User: The target is the S1 motif domain of Arabidopsis thaliana rRNA biogenesis protein RRP5.

Target sequence: GLVTHGWITKIEKHGCFVRFYNGVQGFVPRFELGLEPGSDPDSVFHVGEVVKCRVTSAVHGTQRITLSFM

Starting nanobody, numbered sequentially: QVQLVESGGGLVQAGGSLRLSCAASGLVSYIGNVAWFRRAPGKEREFVAAILWKFGFTYYADSVKGRFTISRDHAKNTVSLQMNSLRPEDTAVYYCAASDEYRPDDELDPENFDYWGQGTRVTVSA

Predicted structure:
Amino acid sequence: GLVTHGWITKIEKHGCFVRFYNGVQGFVPRFELGLEPGSDPDSVFHVGEVVKCRVTSAVHGTQRITLSFM
Amino acid sequence: QVQLVESGGGLVQAGGSLRLSCAASGLVSYIGNVAWFRRAPGKEREFVAAILWKFGFTYYADSVKGRFTISRDHAKNTVSLQMNSLRPEDTAVYYCAASDEYRPDDELDPENFDYWGQGTRVTVSA
């Protein structure tokens, strides 16, 4: 549930990577990007774009974070 | 905190196939990416293939695309590398590695992986 802001560092067909001020990087899987069916992530998002993210999974003791734009 | 053990290496003739396996144990919920790297004699480790453990998305070096397939089995906590159409230049020690964060395709370098297996030797004879 945590909602926060970060910026997109990489856009792939599988999803987007987002970085936060604490240096942590999370992954938004394609299905959590809120895209219209058939849209490519790189047609909607841009590297450097500030985005609002919801943390959907975080593993204690690691830097692994899964995110959603929805 | 994650242990990785490779298996399946050996000697094979050019054009042949091998399947490598990487068994993960310990705190496997910490795994972001699992990757295969290889080191040929006298060379640095180079990226071969990677998979996002949770989601199954895959990445391949251009030199192995269409010939190698990486896959995962969550029930067995294993990652496999199916290597087809092997060439003498595929001769190397192959290493399984895991990271504790998700890495994009331009960050699949050895320094970004936290856990490493001991390696398994693959020799492809002409």

Advisor: All structures and binding outcomes here are predictions, with no measurements behind them.

User: The binder's Tyr30 touches target Val59 and Thr62 and hydrogen-bonds to the His60 backbone; its Tyr59 hydrogen-bonds to target Glu12. True or false: Tyr30→Ile/Tyr59→Phe binds about as well as the starting parent?

Advisor: False; predicted binding is worse. The mutant's pose is uncertain. Both hydroxyls are gone, which may matter, but neither mutation can be blamed alone.

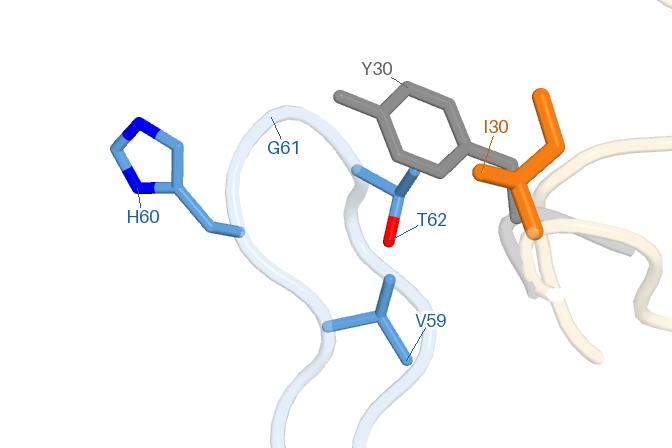
Tyr30→Ile, old side chain gray and new orange, with target Val59, His60 and Thr62 in blue. Throughout, dashed lines are the polar contacts of just the one model drawn; a bond that most other predictions lack is treated as absent in the text.

User: Pro104 in CDR3 rests against target Lys10 and Phe17. Should Pro104→Phe go into affinity maturation?

Advisor: No; it is predicted to undermine binding. No reliable pose emerges, but phenylalanine may be too bulky here.

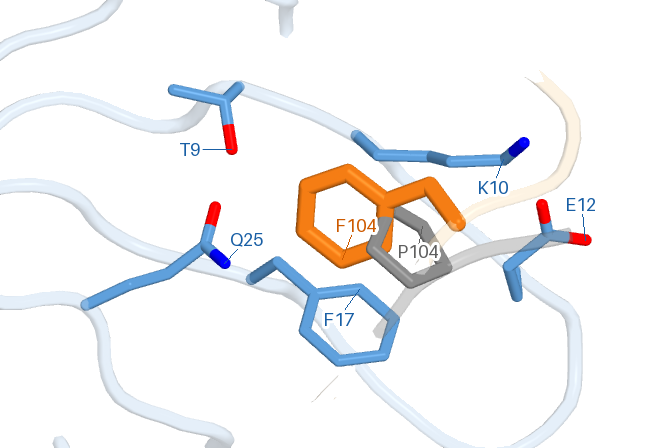
Pro104→Phe near target Lys10, Glu12 and Phe17.

User: Phe55 in CDR2 contacts target Phe27, Pro29 and Thr66. Does Phe55→Tyr make the binder less sticky?

Advisor: No, it is modelled as about equally sticky, and the parent stays. The added hydroxyl seems tolerated, though its placement is uncertain.

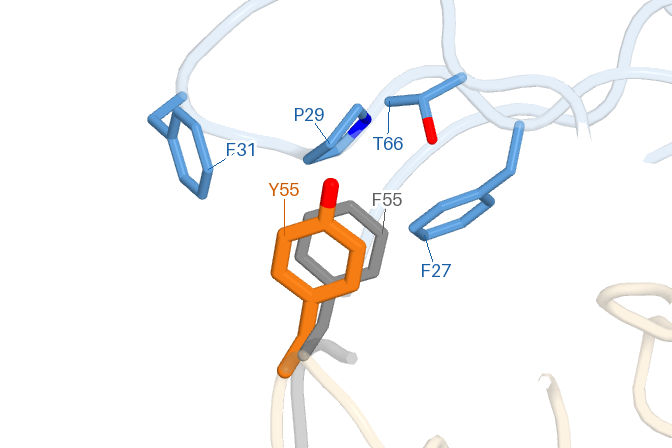
Phe55→Tyr with target Phe27, Pro29 and Thr66.

User: Glu101 in CDR3 lies against target Gln63. True or false: Glu101→Arg leaves binding about equal?

Advisor: False; predicted binding is far better, and this mutant becomes the parent. Arginine adds a hydrogen bond to Gln63. Binder Asp100 gains a backbone bond to that residue too, and binder Phe57 reaches target Phe31. These gains may outweigh binder Tyr102 losing its bond to target Arg64 and binder Lys54 approaching that like charge.

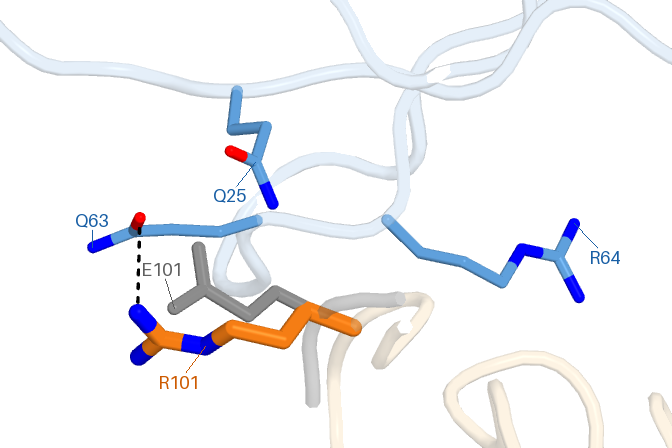
Glu101→Arg beside target Gln63 and Arg64.

User: Should Arg101→Gly, replacing the side chain bonded to target Gln63, be carried forward?

Advisor: No; computed binding falls sharply. Glycine only grazes target Gln63 and Arg64, and binder Asp100 loses a backbone bond to Arg64. Lost packing and a floppier loop are plausible causes.

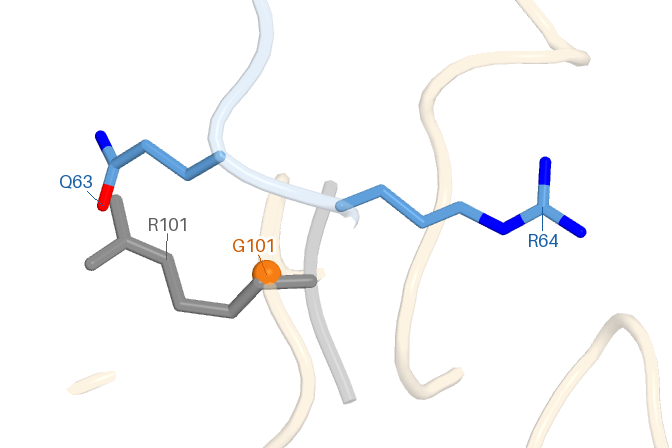
Arg101→Gly beside target Gln63 and Arg64.

User: Phe57 in CDR2 sits among target His14, Phe27, Pro29 and Phe31. Is the Phe57→Leu mutant less sticky?

Advisor: Yes, far less, by prediction. Its pose is unresolved, but leucine probably cannot cover this ring-rich patch as phenylalanine does.

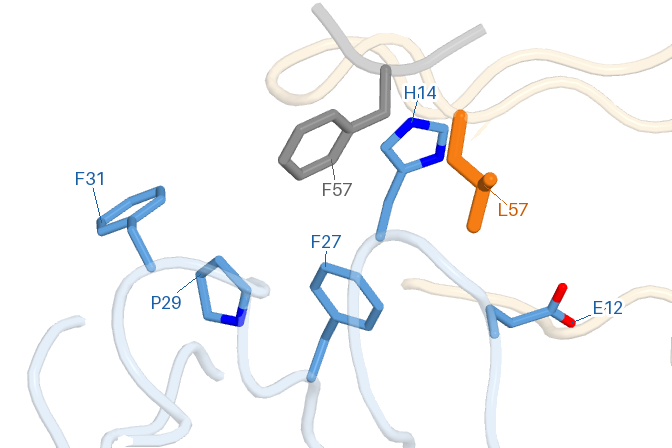
Phe57→Leu with target His14, Phe27, Pro29 and Phe31.

User: Phe57→Ser replaces the same ring. True or false: mutant and parent bind about equally?

Advisor: False; predicted binding is far worse, again without a dependable pose. With both hydrophobic and polar replacements losing, the ring itself seems important.

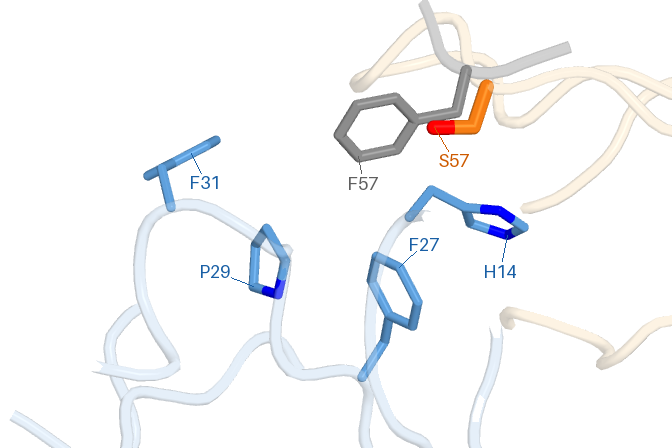
Phe57→Ser with target His14, Phe27, Pro29 and Phe31.

User: Binder Arg101 both touches and hydrogen-bonds to target Gln63. Should Arg101→Ile go into maturation?

Advisor: No; it is expected to weaken binding. Isoleucine still touches Gln63 but cannot make that hydrogen bond, and binder Asp100 loses its backbone bonds to target Gln63 and Arg64. Arginine may hold the two loops together better.

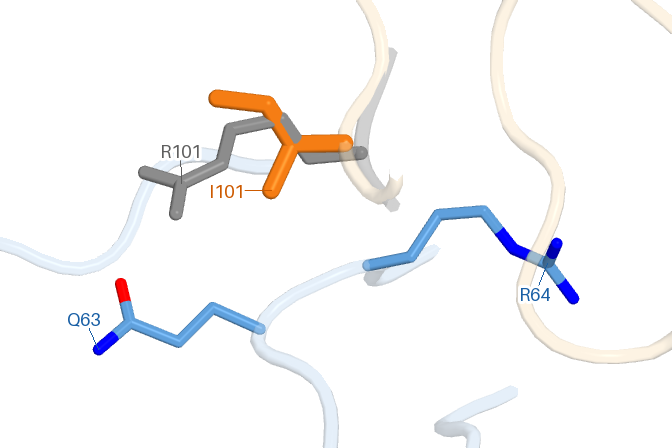
Arg101→Ile beside target Gln63 and Arg64.

User: Ile31 in CDR1 bonds through its backbone to target Arg64. Does Ile31→Val reduce stickiness?

Advisor: Yes, predicted stickiness drops greatly. There is no trustworthy pose, and the contacts don't explain the loss, since valine has the same backbone.

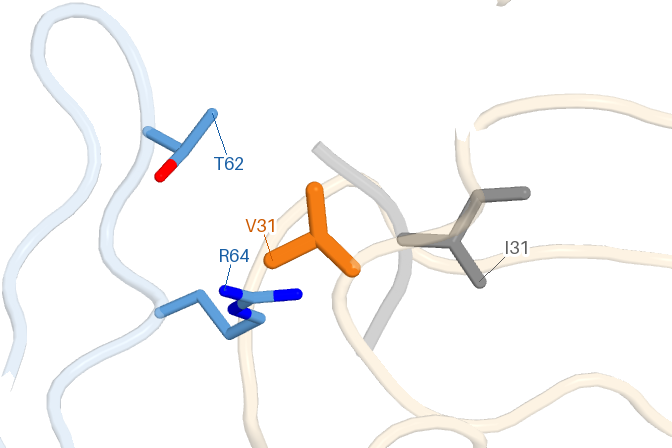
Ile31→Val laid onto the parent's pose, near target Thr62 and Arg64.

User: Leu52 in CDR2 leans on target Phe27. True or false: Leu52→Ile binds about like the parent?

Advisor: False; it is predicted to bind better and becomes the parent. Isoleucine touches the same Phe27, so the contacts offer no explanation; its branching may simply fit better.

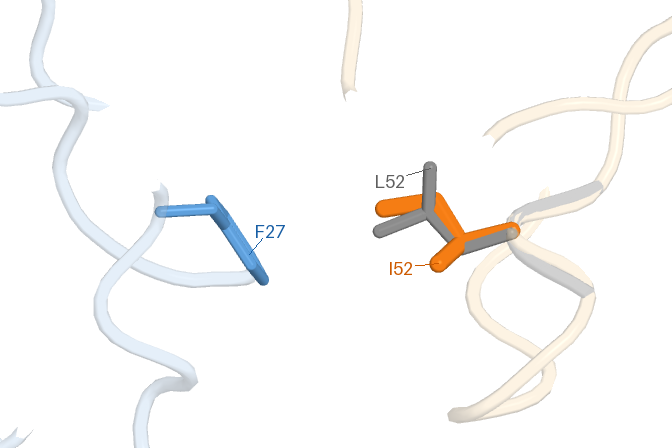
Leu52→Ile against target Phe27.

User: Binder Ile52 touches target Phe27, while binder Asp105 forms a salt bridge with target Lys10 and a backbone bond to Glu12. Should Ile52→Leu/Asp105→Phe advance?

Advisor: No; modelled binding is far weaker, with an uncertain pose. Leucine undoes the previous gain, and phenylalanine cannot form the salt bridge, which probably adds to the loss.

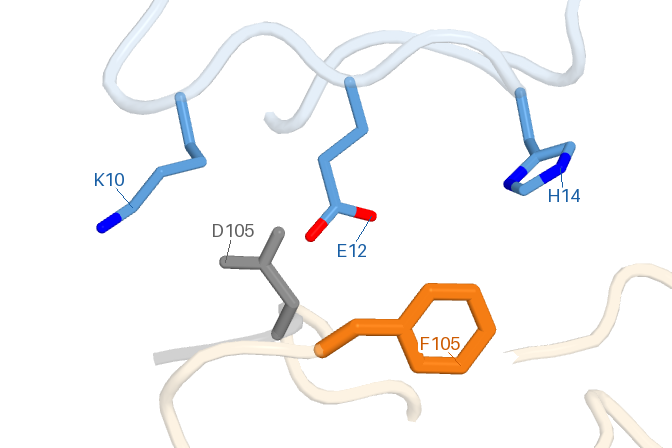
Asp105→Phe near target Lys10, Glu12 and His14.

User: Binder Asp100 pairs backbone to backbone with target Gln63 and Arg64. Is Asp100→Glu less sticky?

Advisor: Yes, according to the prediction. Glutamate has a backbone bond to Arg64 but none to Gln63, and binder Arg101 stops packing against Gln63. The longer side chain may shift the loop, a cost that new contacts in CDR1 and CDR2 apparently don't repay.

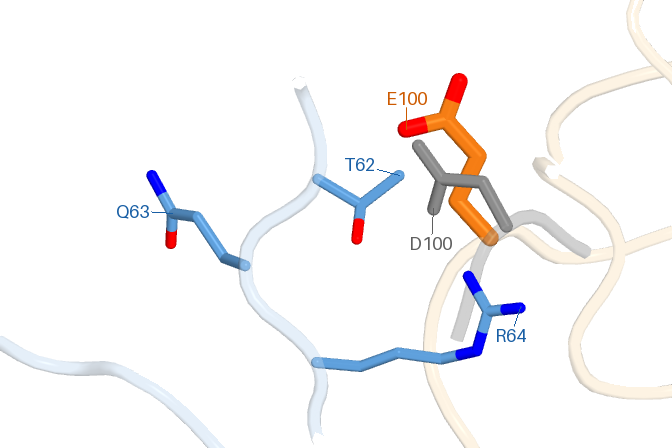
Asp100→Glu with target Thr62, Gln63 and Arg64.

User: Binder Phe55 covers target Phe27, Pro29 and Thr66. True or false: Phe55→Met leaves binding about equal?

Advisor: False; computed binding is far worse. Methionine reaches Phe27 and Pro29 but misses Thr66, and binder Asp100 loses its backbone pairing. Given tyrosine's earlier tolerance, this position seems to need an aromatic ring.

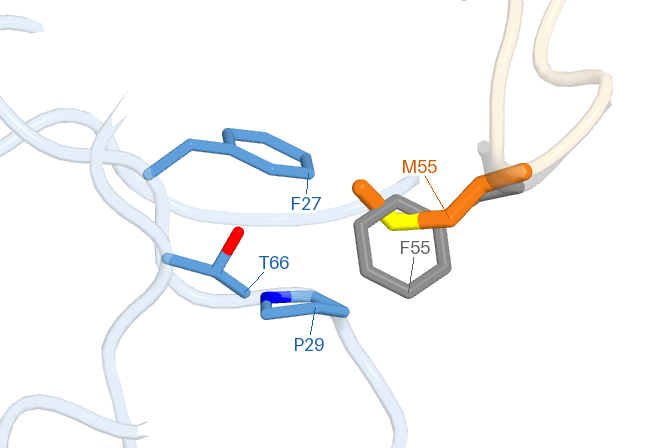
Phe55→Met with target Phe27, Pro29 and Thr66.

User: Binder Gly32 only brushes target Arg64, and binder Arg103 hardly reaches target Phe17. Should Gly32→Ala/Arg103→Leu go forward?

Advisor: Yes; it is predicted to boost binding and becomes the parent. Alanine now rests on Arg64, while leucine remains marginal at Phe17. The added methyl may help, but the two effects cannot be separated. Binder Arg101 loses its hydrogen bond to target Gln63, so that bond seems dispensable here.

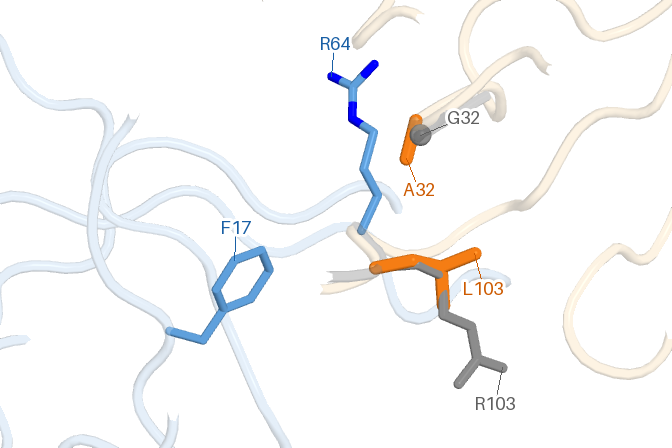
Gly32→Ala/Arg103→Leu with target Phe17 and Arg64.

User: Binder Pro104 still meets target Lys10 and Phe17. Does Pro104→Phe make this parent less sticky?

Advisor: Yes, predicted stickiness is far lower. Phenylalanine keeps both contacts and adds target Glu12, but binder Asp105 loses its packing there. Proline's compact, rigid ring probably shapes the loop in a way extra contact cannot replace.

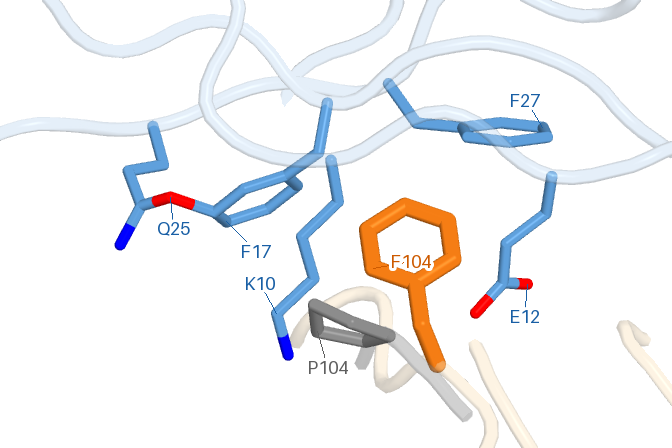
Pro104→Phe among target Lys10, Glu12 and Phe17.

User: Binder Asp105 salt-bridges target Lys10 and lies against Glu12; binder Asp106 just skims Lys10. True or false: Asp105→His/Asp106→Gln binds about equally?

Advisor: False; predicted binding is far worse. Histidine keeps only the backbone bond to Glu12, and glutamine hydrogen-bonds to Lys10. Losing the salt bridge likely outweighs both that new bond and the relief of repulsion from Glu12, though neither mutation is tested alone.

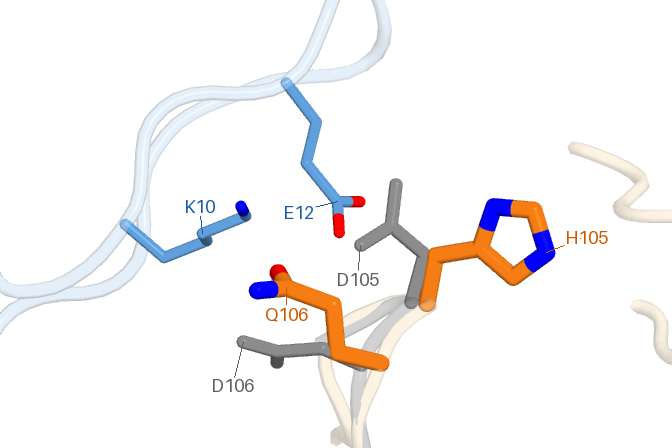
Asp105→His/Asp106→Gln near target Lys10 and Glu12.

User: Which design ranks best overall?

Advisor: The Gly32→Ala/Leu52→Ile/Glu101→Arg/Arg103→Leu mutant, which has a confidently modelled interface and is predicted to bind far better than the start.

Final sequence: QVQLVESGGGLVQAGGSLRLSCAASGLVSYIANVAWFRRAPGKEREFVAAIIWKFGFTYYADSVKGRFTISRDHAKNTVSLQMNSLRPEDTAVYYCAASDRYLPDDELDPENFDYWGQGTRVTVSA

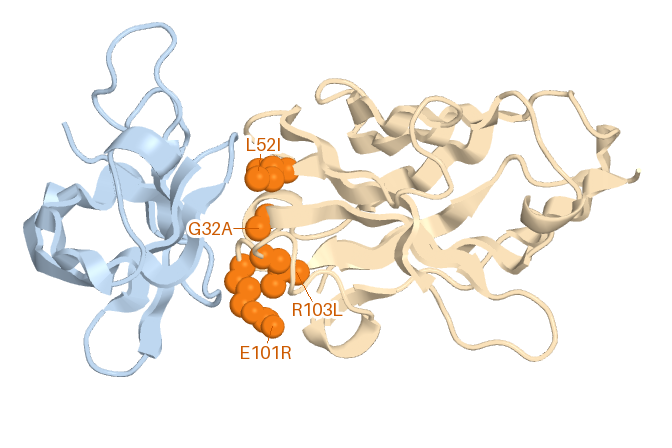
The final complex, target pale blue and binder pale orange, with side chains that differ from the start as orange spheres.

User: What does this target want from a binder?

Advisor: Over the patch around target Phe27 and Pro29, the predictions favor aromatic rings at binder positions 55 and 57, with isoleucine at 52. Along the target's Gln63–Arg64 loop, they favor binder Arg101 and the backbone pairing of Asp100, together with Ile31 and, as a pair, Ala32 and Leu103. By target Lys10 and Glu12, they favor a compact proline at binder position 104 and probably an acidic residue at 105. Binder Tyr30 and Tyr59 are best retained, though they are only tested together.

The changes to avoid are removing the CDR2 rings, enlarging Pro104, lengthening Asp100, shortening Ile31, placing glycine, glutamate or isoleucine at 101, and probably giving up the salt bridge to target Lys10.